# Substitutions in a nanobody against a response regulator receiver and ANTAR domain protein

The target is a response regulator receiver and ANTAR domain protein from Mycobacteriaceae.

Target sequence, possibly a single domain: MIKIDDIQDEVRWPDYCREVATTTPIRSVLSFQLFADHRAMGALNFYAQTADVFDSAAVEAGMVVATHVALAWNLARRDQQFRSALATRDIIGQAKGMFMERFKIDAVQAFEVLKRLSQNSNTPLVDIAQEIVRSEHRGCAGDN

Starting nanobody, numbered sequentially along the chain: EVQLVESGGGLVQAGGSLRLSCVASGITGPLLLSAWYRQPPGNERDWVATIYDDSTNYADSVKGRFTVSRDNAKNTLYLQMNSLEPEDTATYYCWDVSVMIWGQGTLVTVSS

Here is the predicted structure of the unmutated complex.
Amino acid sequence: MIKIDDIQDEVRWPDYCREVATTTPIRSVLSFQLFADHRAMGALNFYAQTADVFDSAAVEAGMVVATHVALAWNLARRDQQFRSALATRDIIGQAKGMFMERFKIDAVQAFEVLKRLSQNSNTPLVDIAQEIVRSEHRGCAGDN
Amino acid sequence: EVQLVESGGGLVQAGGSLRLSCVASGITGPLLLSAWYRQPPGNERDWVATIYDDSTNYADSVKGRFTVSRDNAKNTLYLQMNSLEPEDTATYYCWDVSVMIWGQGTLVTVSS
């Protein structure tokens, strides 16, 4: 948390305060860092045109708001990560299915082939799977 | 340029034998998962055999008569066909996961 009671008296950040004082009517600032996975991911800022408006009650209220924003942010990030993992699983499943059908091998063998292709080319497994699926759509011999 | 070239086909009497070869060229690495297919005249392409490392698998119609093998030093896939029957008449194709292009095939005709 950072609190600036008066932009005109603040000495910790002289370049920031000079720019704010010359370009805006802002006189006091209350800022909370938002964290996700122990990293600073953003800030929640409160501004006022009068100095000294952020008392102890305002700090407590701002902290509650910042906590709720951080929680919502973390939930949204988890949802995005989950959707990305599902898409990765789907393309790998498509490539496995193609190997099982074309070569009459089981799912364990199909996955092992994908891993060896990935290792042999030093290419991520999902990228191998995407190329396999694309190659089927490009396979002119298969259409003939 | 990546290519698969099948060879060794021809006319053979029923009960005879043939050895097919499939040479891969222009590939960046060894053959990994390989298979033989055949297309009888006027019919769809059917799976015949698969080889992956030491594991082999065969269509029921050819088990005990056909043997698939591979020489990775030469990037060559083989199909040894014994006890041939007229129903084995087809154009034979090879395929590998590292190539993913069909060749021209090699015609096998088995006469009675």

Every structure and every verdict on binding here comes from prediction, not measurement.

Variant 1. L to T at position 33, in the binder's CDR1, comes out behind the starting design in the prediction. L33 lies against a hydrophobic patch formed by target F103, I105 and V113, which a shorter, more polar threonine probably covers less well. The variant cannot be placed reliably on the target, so its contacts are unknown. The starting design remains the parent.

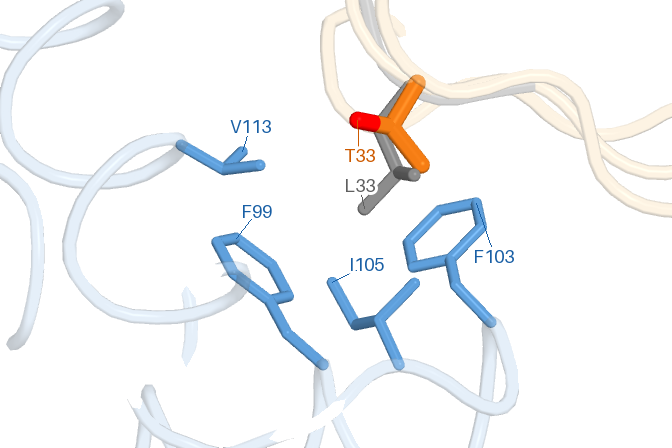
L to T at position 33, with the old side chain gray, the new one orange, and target F99, F103, I105 and V113 blue. The close-ups each come from a single predicted structure, whose polar contacts are dashed; the text follows the consensus of the predictions, so the two can differ.

Variant 2. T to V at position 50 and Y to D at position 52, both in CDR2, together fall far behind the parent. Binder T50 touches target F103 and hydrogen bonds to its backbone, while binder Y52 rests on target E112 and V113 and hydrogen bonds to R116. Valine lacks threonine's hydroxyl, and aspartate replaces a ring with a negative charge near target E112. Either could hurt, but the modelled complex is too uncertain to show how.

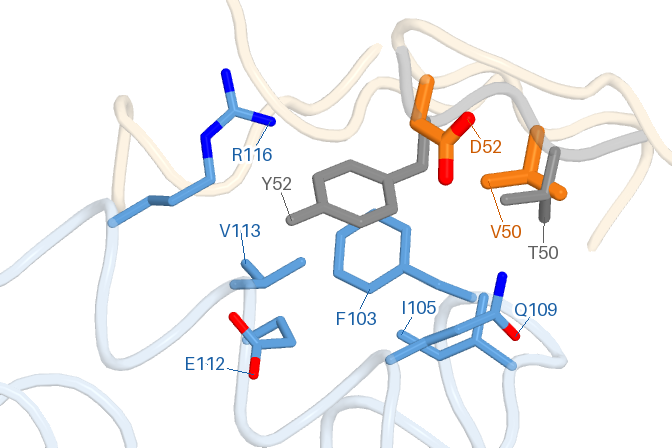
T to V at position 50 and Y to D at position 52, near target F103, E112, V113 and R116.

Variant 3. With G to Y at position 29 in CDR1 and S to Q at position 98 in CDR3, the design comes out ahead in the prediction. G29 has no stable partner, whereas Y29 leans on target N120 and hydrogen bonds to its backbone. Q98, like the serine, only grazes target L117, and binder M100 loses contact with target I132. The tyrosine's reach is the likelier explanation, though it is not tested alone. Both substitutions carry forward.

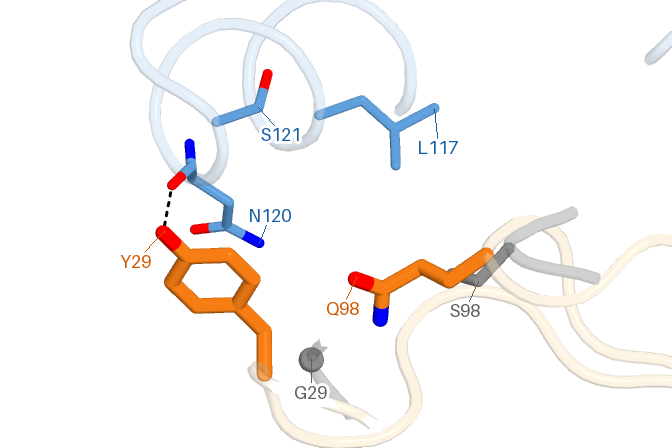
G to Y at position 29 and S to Q at position 98, with target L117, N120 and S121.

Variant 4. N to E at position 57, in CDR2, finishes about level with the parent and is not kept. N57 hydrogen bonds to the backbone of target K104, a residue the glutamate only brushes. That bond appears to contribute little.

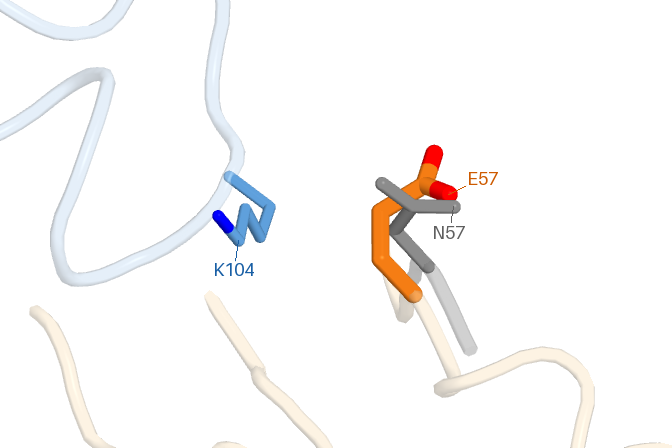
N to E at position 57, beside target K104.

Variant 5. Pairing T to N at position 50 with W to Y at position 95, in CDR3, puts the design behind. N50 keeps the hydrogen bond to the backbone of target F103 but loses threonine's close fit against that residue. Y95 preserves the contact with target R102, adds a hydrogen bond to it and reaches F103. Binder V97 also gains target F103, while binder L33 loses target I105. The lost nonpolar contacts may outweigh these additions.

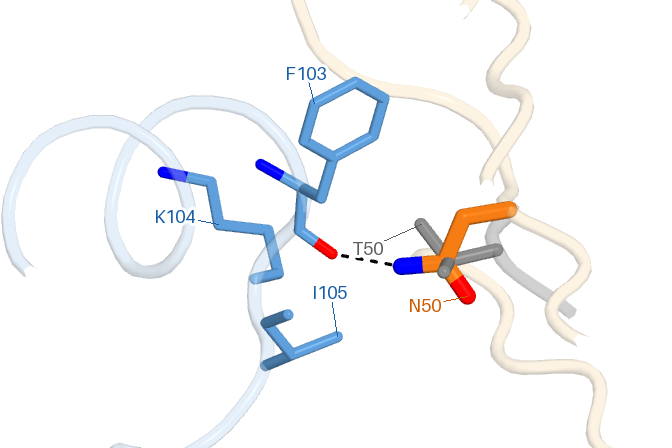
T to N at position 50, with target F103, K104 and I105.

Variant 6. Y to D at position 29 with Y to T at position 52 trails the parent. D29 still meets target N120, but without the backbone hydrogen bond. Y52, which in this parent lies on target Q109 and V113, gives way to a threonine with no lasting contact. Binder L32 picks up target V113, apparently too little to make up for two aromatic rings.

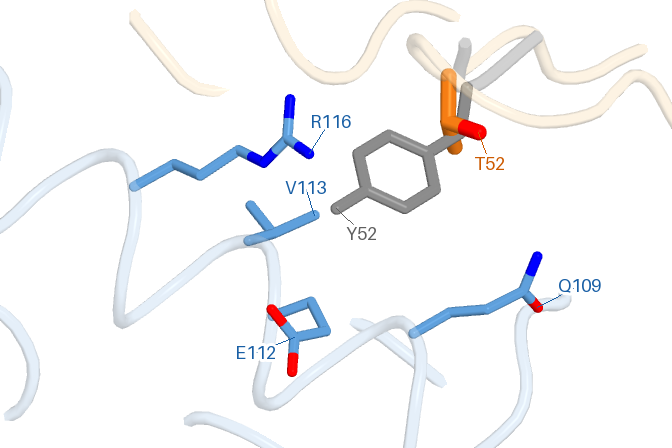
Y to T at position 52, with target Q109, E112, V113 and R116.

Variant 7. L to W at position 32, in CDR1, comes out ahead in the prediction and joins the parent. Leucine touches target R116 and L117, and tryptophan spans these plus V113. Its broad ring plausibly suits this helical surface, where arginine's hydrocarbon stem adjoins nonpolar side chains. Nearby, binder V97 trades target V113 for F103, and binder L33 loses target I105.

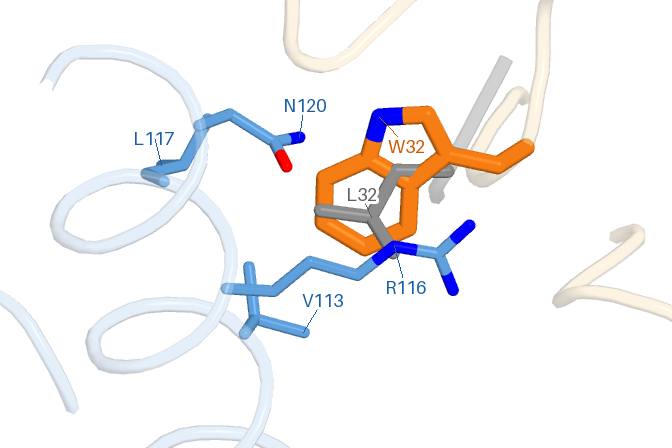
L to W at position 32, with target V113, R116, L117 and N120.

Variant 8. Y to F at position 29 and T to G at position 50 leave the design behind its new parent. F29 stays against target N120 but, lacking a hydroxyl, loses the backbone hydrogen bond. G50 gives up both the hydrogen bond and the side-chain contact with target F103. Either loss could account for the result.

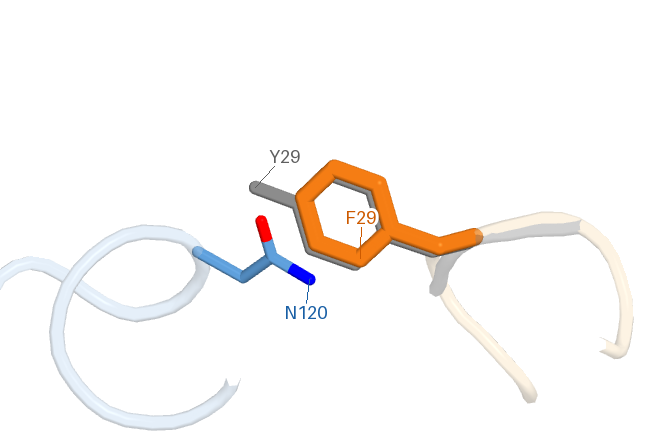
Y to F at position 29, beside target N120.

Variant 9. For L to V at position 33 with W to A at position 95, the prediction is roughly a tie, and the parent stays. V33 keeps target F103 but loses V113, and A95 touches target F103 instead of R102. Elsewhere, binder W32 loses target L117, binder D53 loses its salt bridge to target R116, and binder Y52 moves from target V113 to I105. Binder V97 regains target V113, and the backbone of binder M100 hydrogen bonds to target R102. These gains and losses may cancel.

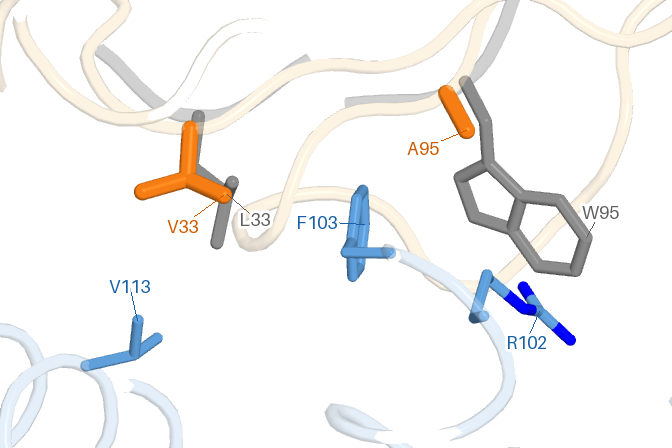
L to V at position 33 and W to A at position 95, with target R102, F103 and V113.

Variant 10. Y to S at position 29 plus D to W at position 53, in CDR2, comes out behind. Serine hardly reaches target N120, giving up tyrosine's close contact and hydrogen bond. W53 lies against target R116 but cannot reproduce aspartate's salt bridge. The shorter reach, the missing charge or both may be responsible.

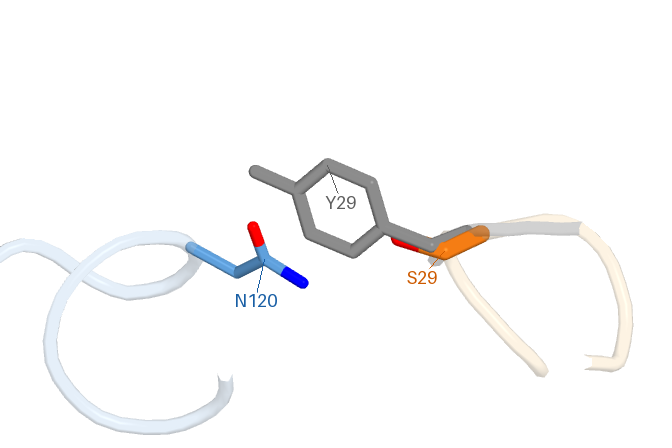
Y to S at position 29, beside target N120.

Variant 11. In CDR3, M to R at position 100 and I to L at position 101 move the design ahead in the prediction. M100 only skims target F99 and R102, whereas the long, positive R100 forms a salt bridge with target E131. Binder W95 also gains target F99, and the binder's framework W102 meets target R102. Position 101 makes no persistent contact before or after, so the charge pair is the likelier cause, although leucine could help indirectly. Both substitutions pass into the parent.

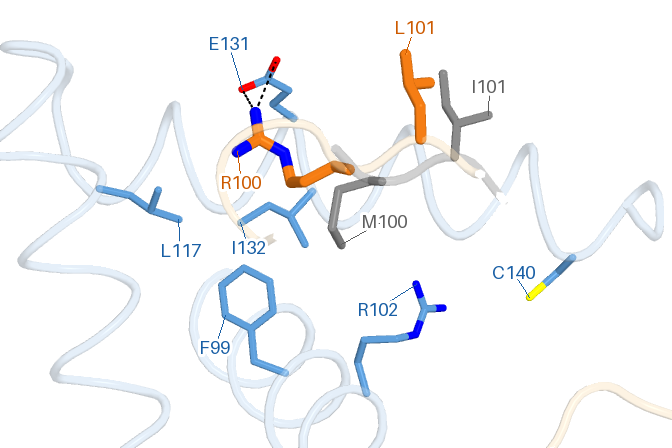
M to R at position 100 and I to L at position 101, with target F99, R102, E131 and I132.

Variant 12. L to S at position 33 combined with D to E at position 53 lands behind the parent. E53 retains the salt bridge to target R116, while S33 keeps target F103 but loses V113, which binder V97 picks up. A small polar residue on a hydrophobic patch is the more obvious suspect, but the longer acid may also carry a cost.

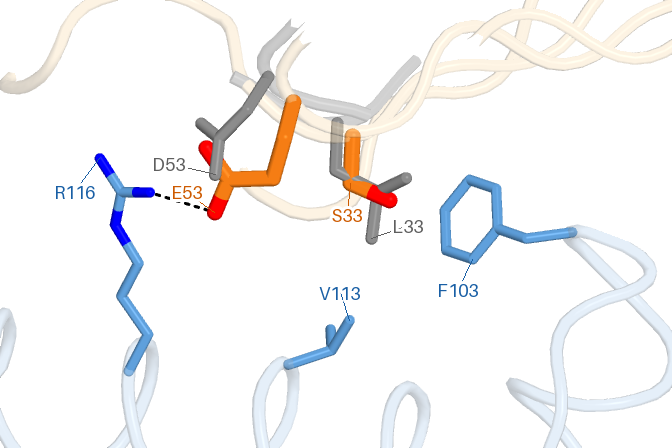
L to S at position 33 and D to E at position 53, with target F103, V113 and R116.

Variant 13. W to Y at position 32 falls behind in the prediction. Tyrosine holds on to target R116 but not V113 or L117, and binder W95 loses target F99. Since leucine also trails tryptophan here, the position seems to need a broad nonpolar surface, which not every aromatic ring supplies.

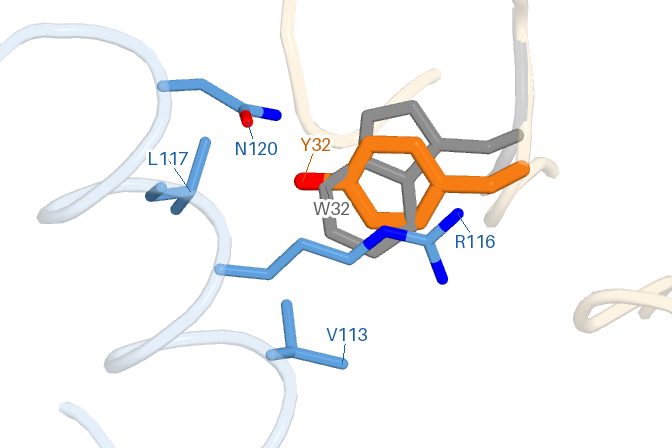
W to Y at position 32, with target V113, R116, L117 and N120.

Variant 14. With L to H at position 33 and Y to S at position 52, the design comes out far behind. H33 meets target F103 and V113 just as leucine does, but brings polar atoms to the patch. S52 loses tyrosine's contacts with target Q109 and V113. As in variants 2 and 6, removing binder Y52 accompanies a setback, though always alongside another substitution.

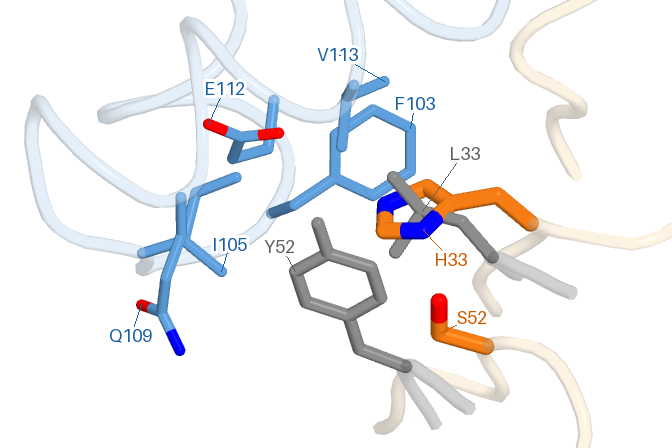
L to H at position 33 and Y to S at position 52, with target F103, Q109 and V113.

Variant 15. N to T at position 57 makes no clear difference and is not adopted. In this parent N57 only grazes target K104, and threonine finds no regular partner. Together with variant 4, this suggests a peripheral position.

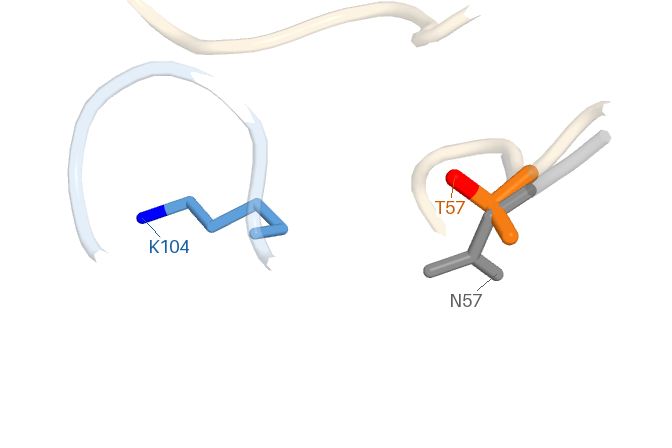
N to T at position 57, beside target K104.

Variant 16. L to V at position 33, now alone, comes out behind in the prediction. Valine is hydrophobic but one carbon shorter, and it keeps target F103 while losing V113, so reach seems to matter. The tie in variant 9 may reflect the accompanying alanine or the different parent.

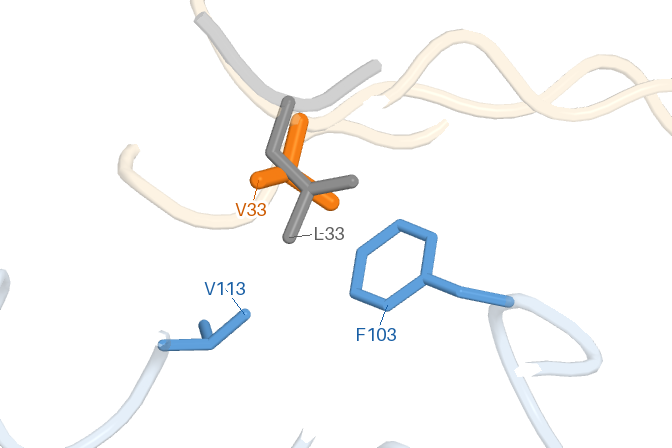
L to V at position 33, with target F103 and V113.

The best design is variant 11, which comes out far ahead of the start in the prediction and has a confidently modelled interface. It carries G to Y at position 29, L to W at position 32, S to Q at position 98, M to R at position 100 and I to L at position 101.

Final sequence: EVQLVESGGGLVQAGGSLRLSCVASGITYPLWLSAWYRQPPGNERDWVATIYDDSTNYADSVKGRFTVSRDNAKNTLYLQMNSLEPEDTATYYCWDVQVRLWGQGTLVTVSS

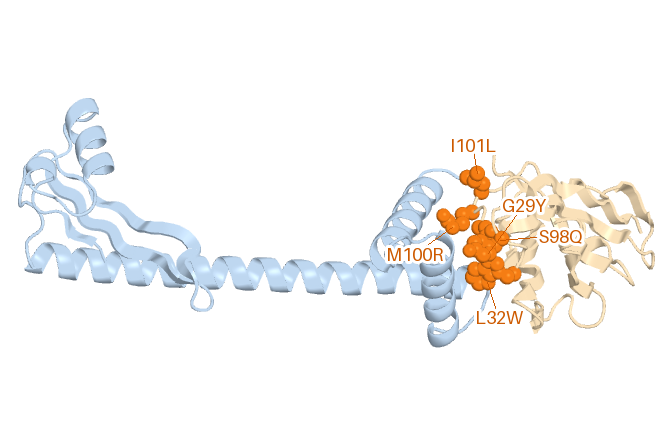
The final complex, with the target pale blue, the binder pale orange and side chains that differ from the start as orange spheres.

The predictions favor a binder that covers target F99, F103, V113 and L117 with ample nonpolar side chains. The clearest preferences, supported by single substitutions, are tryptophan at binder position 32 and leucine at 33. Binder A35, Y52, W95 and V97 complete that cover, although the need for a large residue at 95 is unsettled.

Around this center, the favored design has an acid at position 53 facing target R116, an arginine at 100 facing target E131, and a threonine at 50 that both fits against target F103 and bonds to its backbone. Binder Y29 rests on target N120, though its hydrogen bond is absent from the final model. In the binder's framework, Y37 and W102 meet target R102, and W47 meets target K104. Position 57 tolerates both replacements tried. The predictions argue against smaller or more polar residues at 32 and 33 and, on the weaker evidence of paired substitutions, against giving up binder Y29, T50, D53 or especially Y52.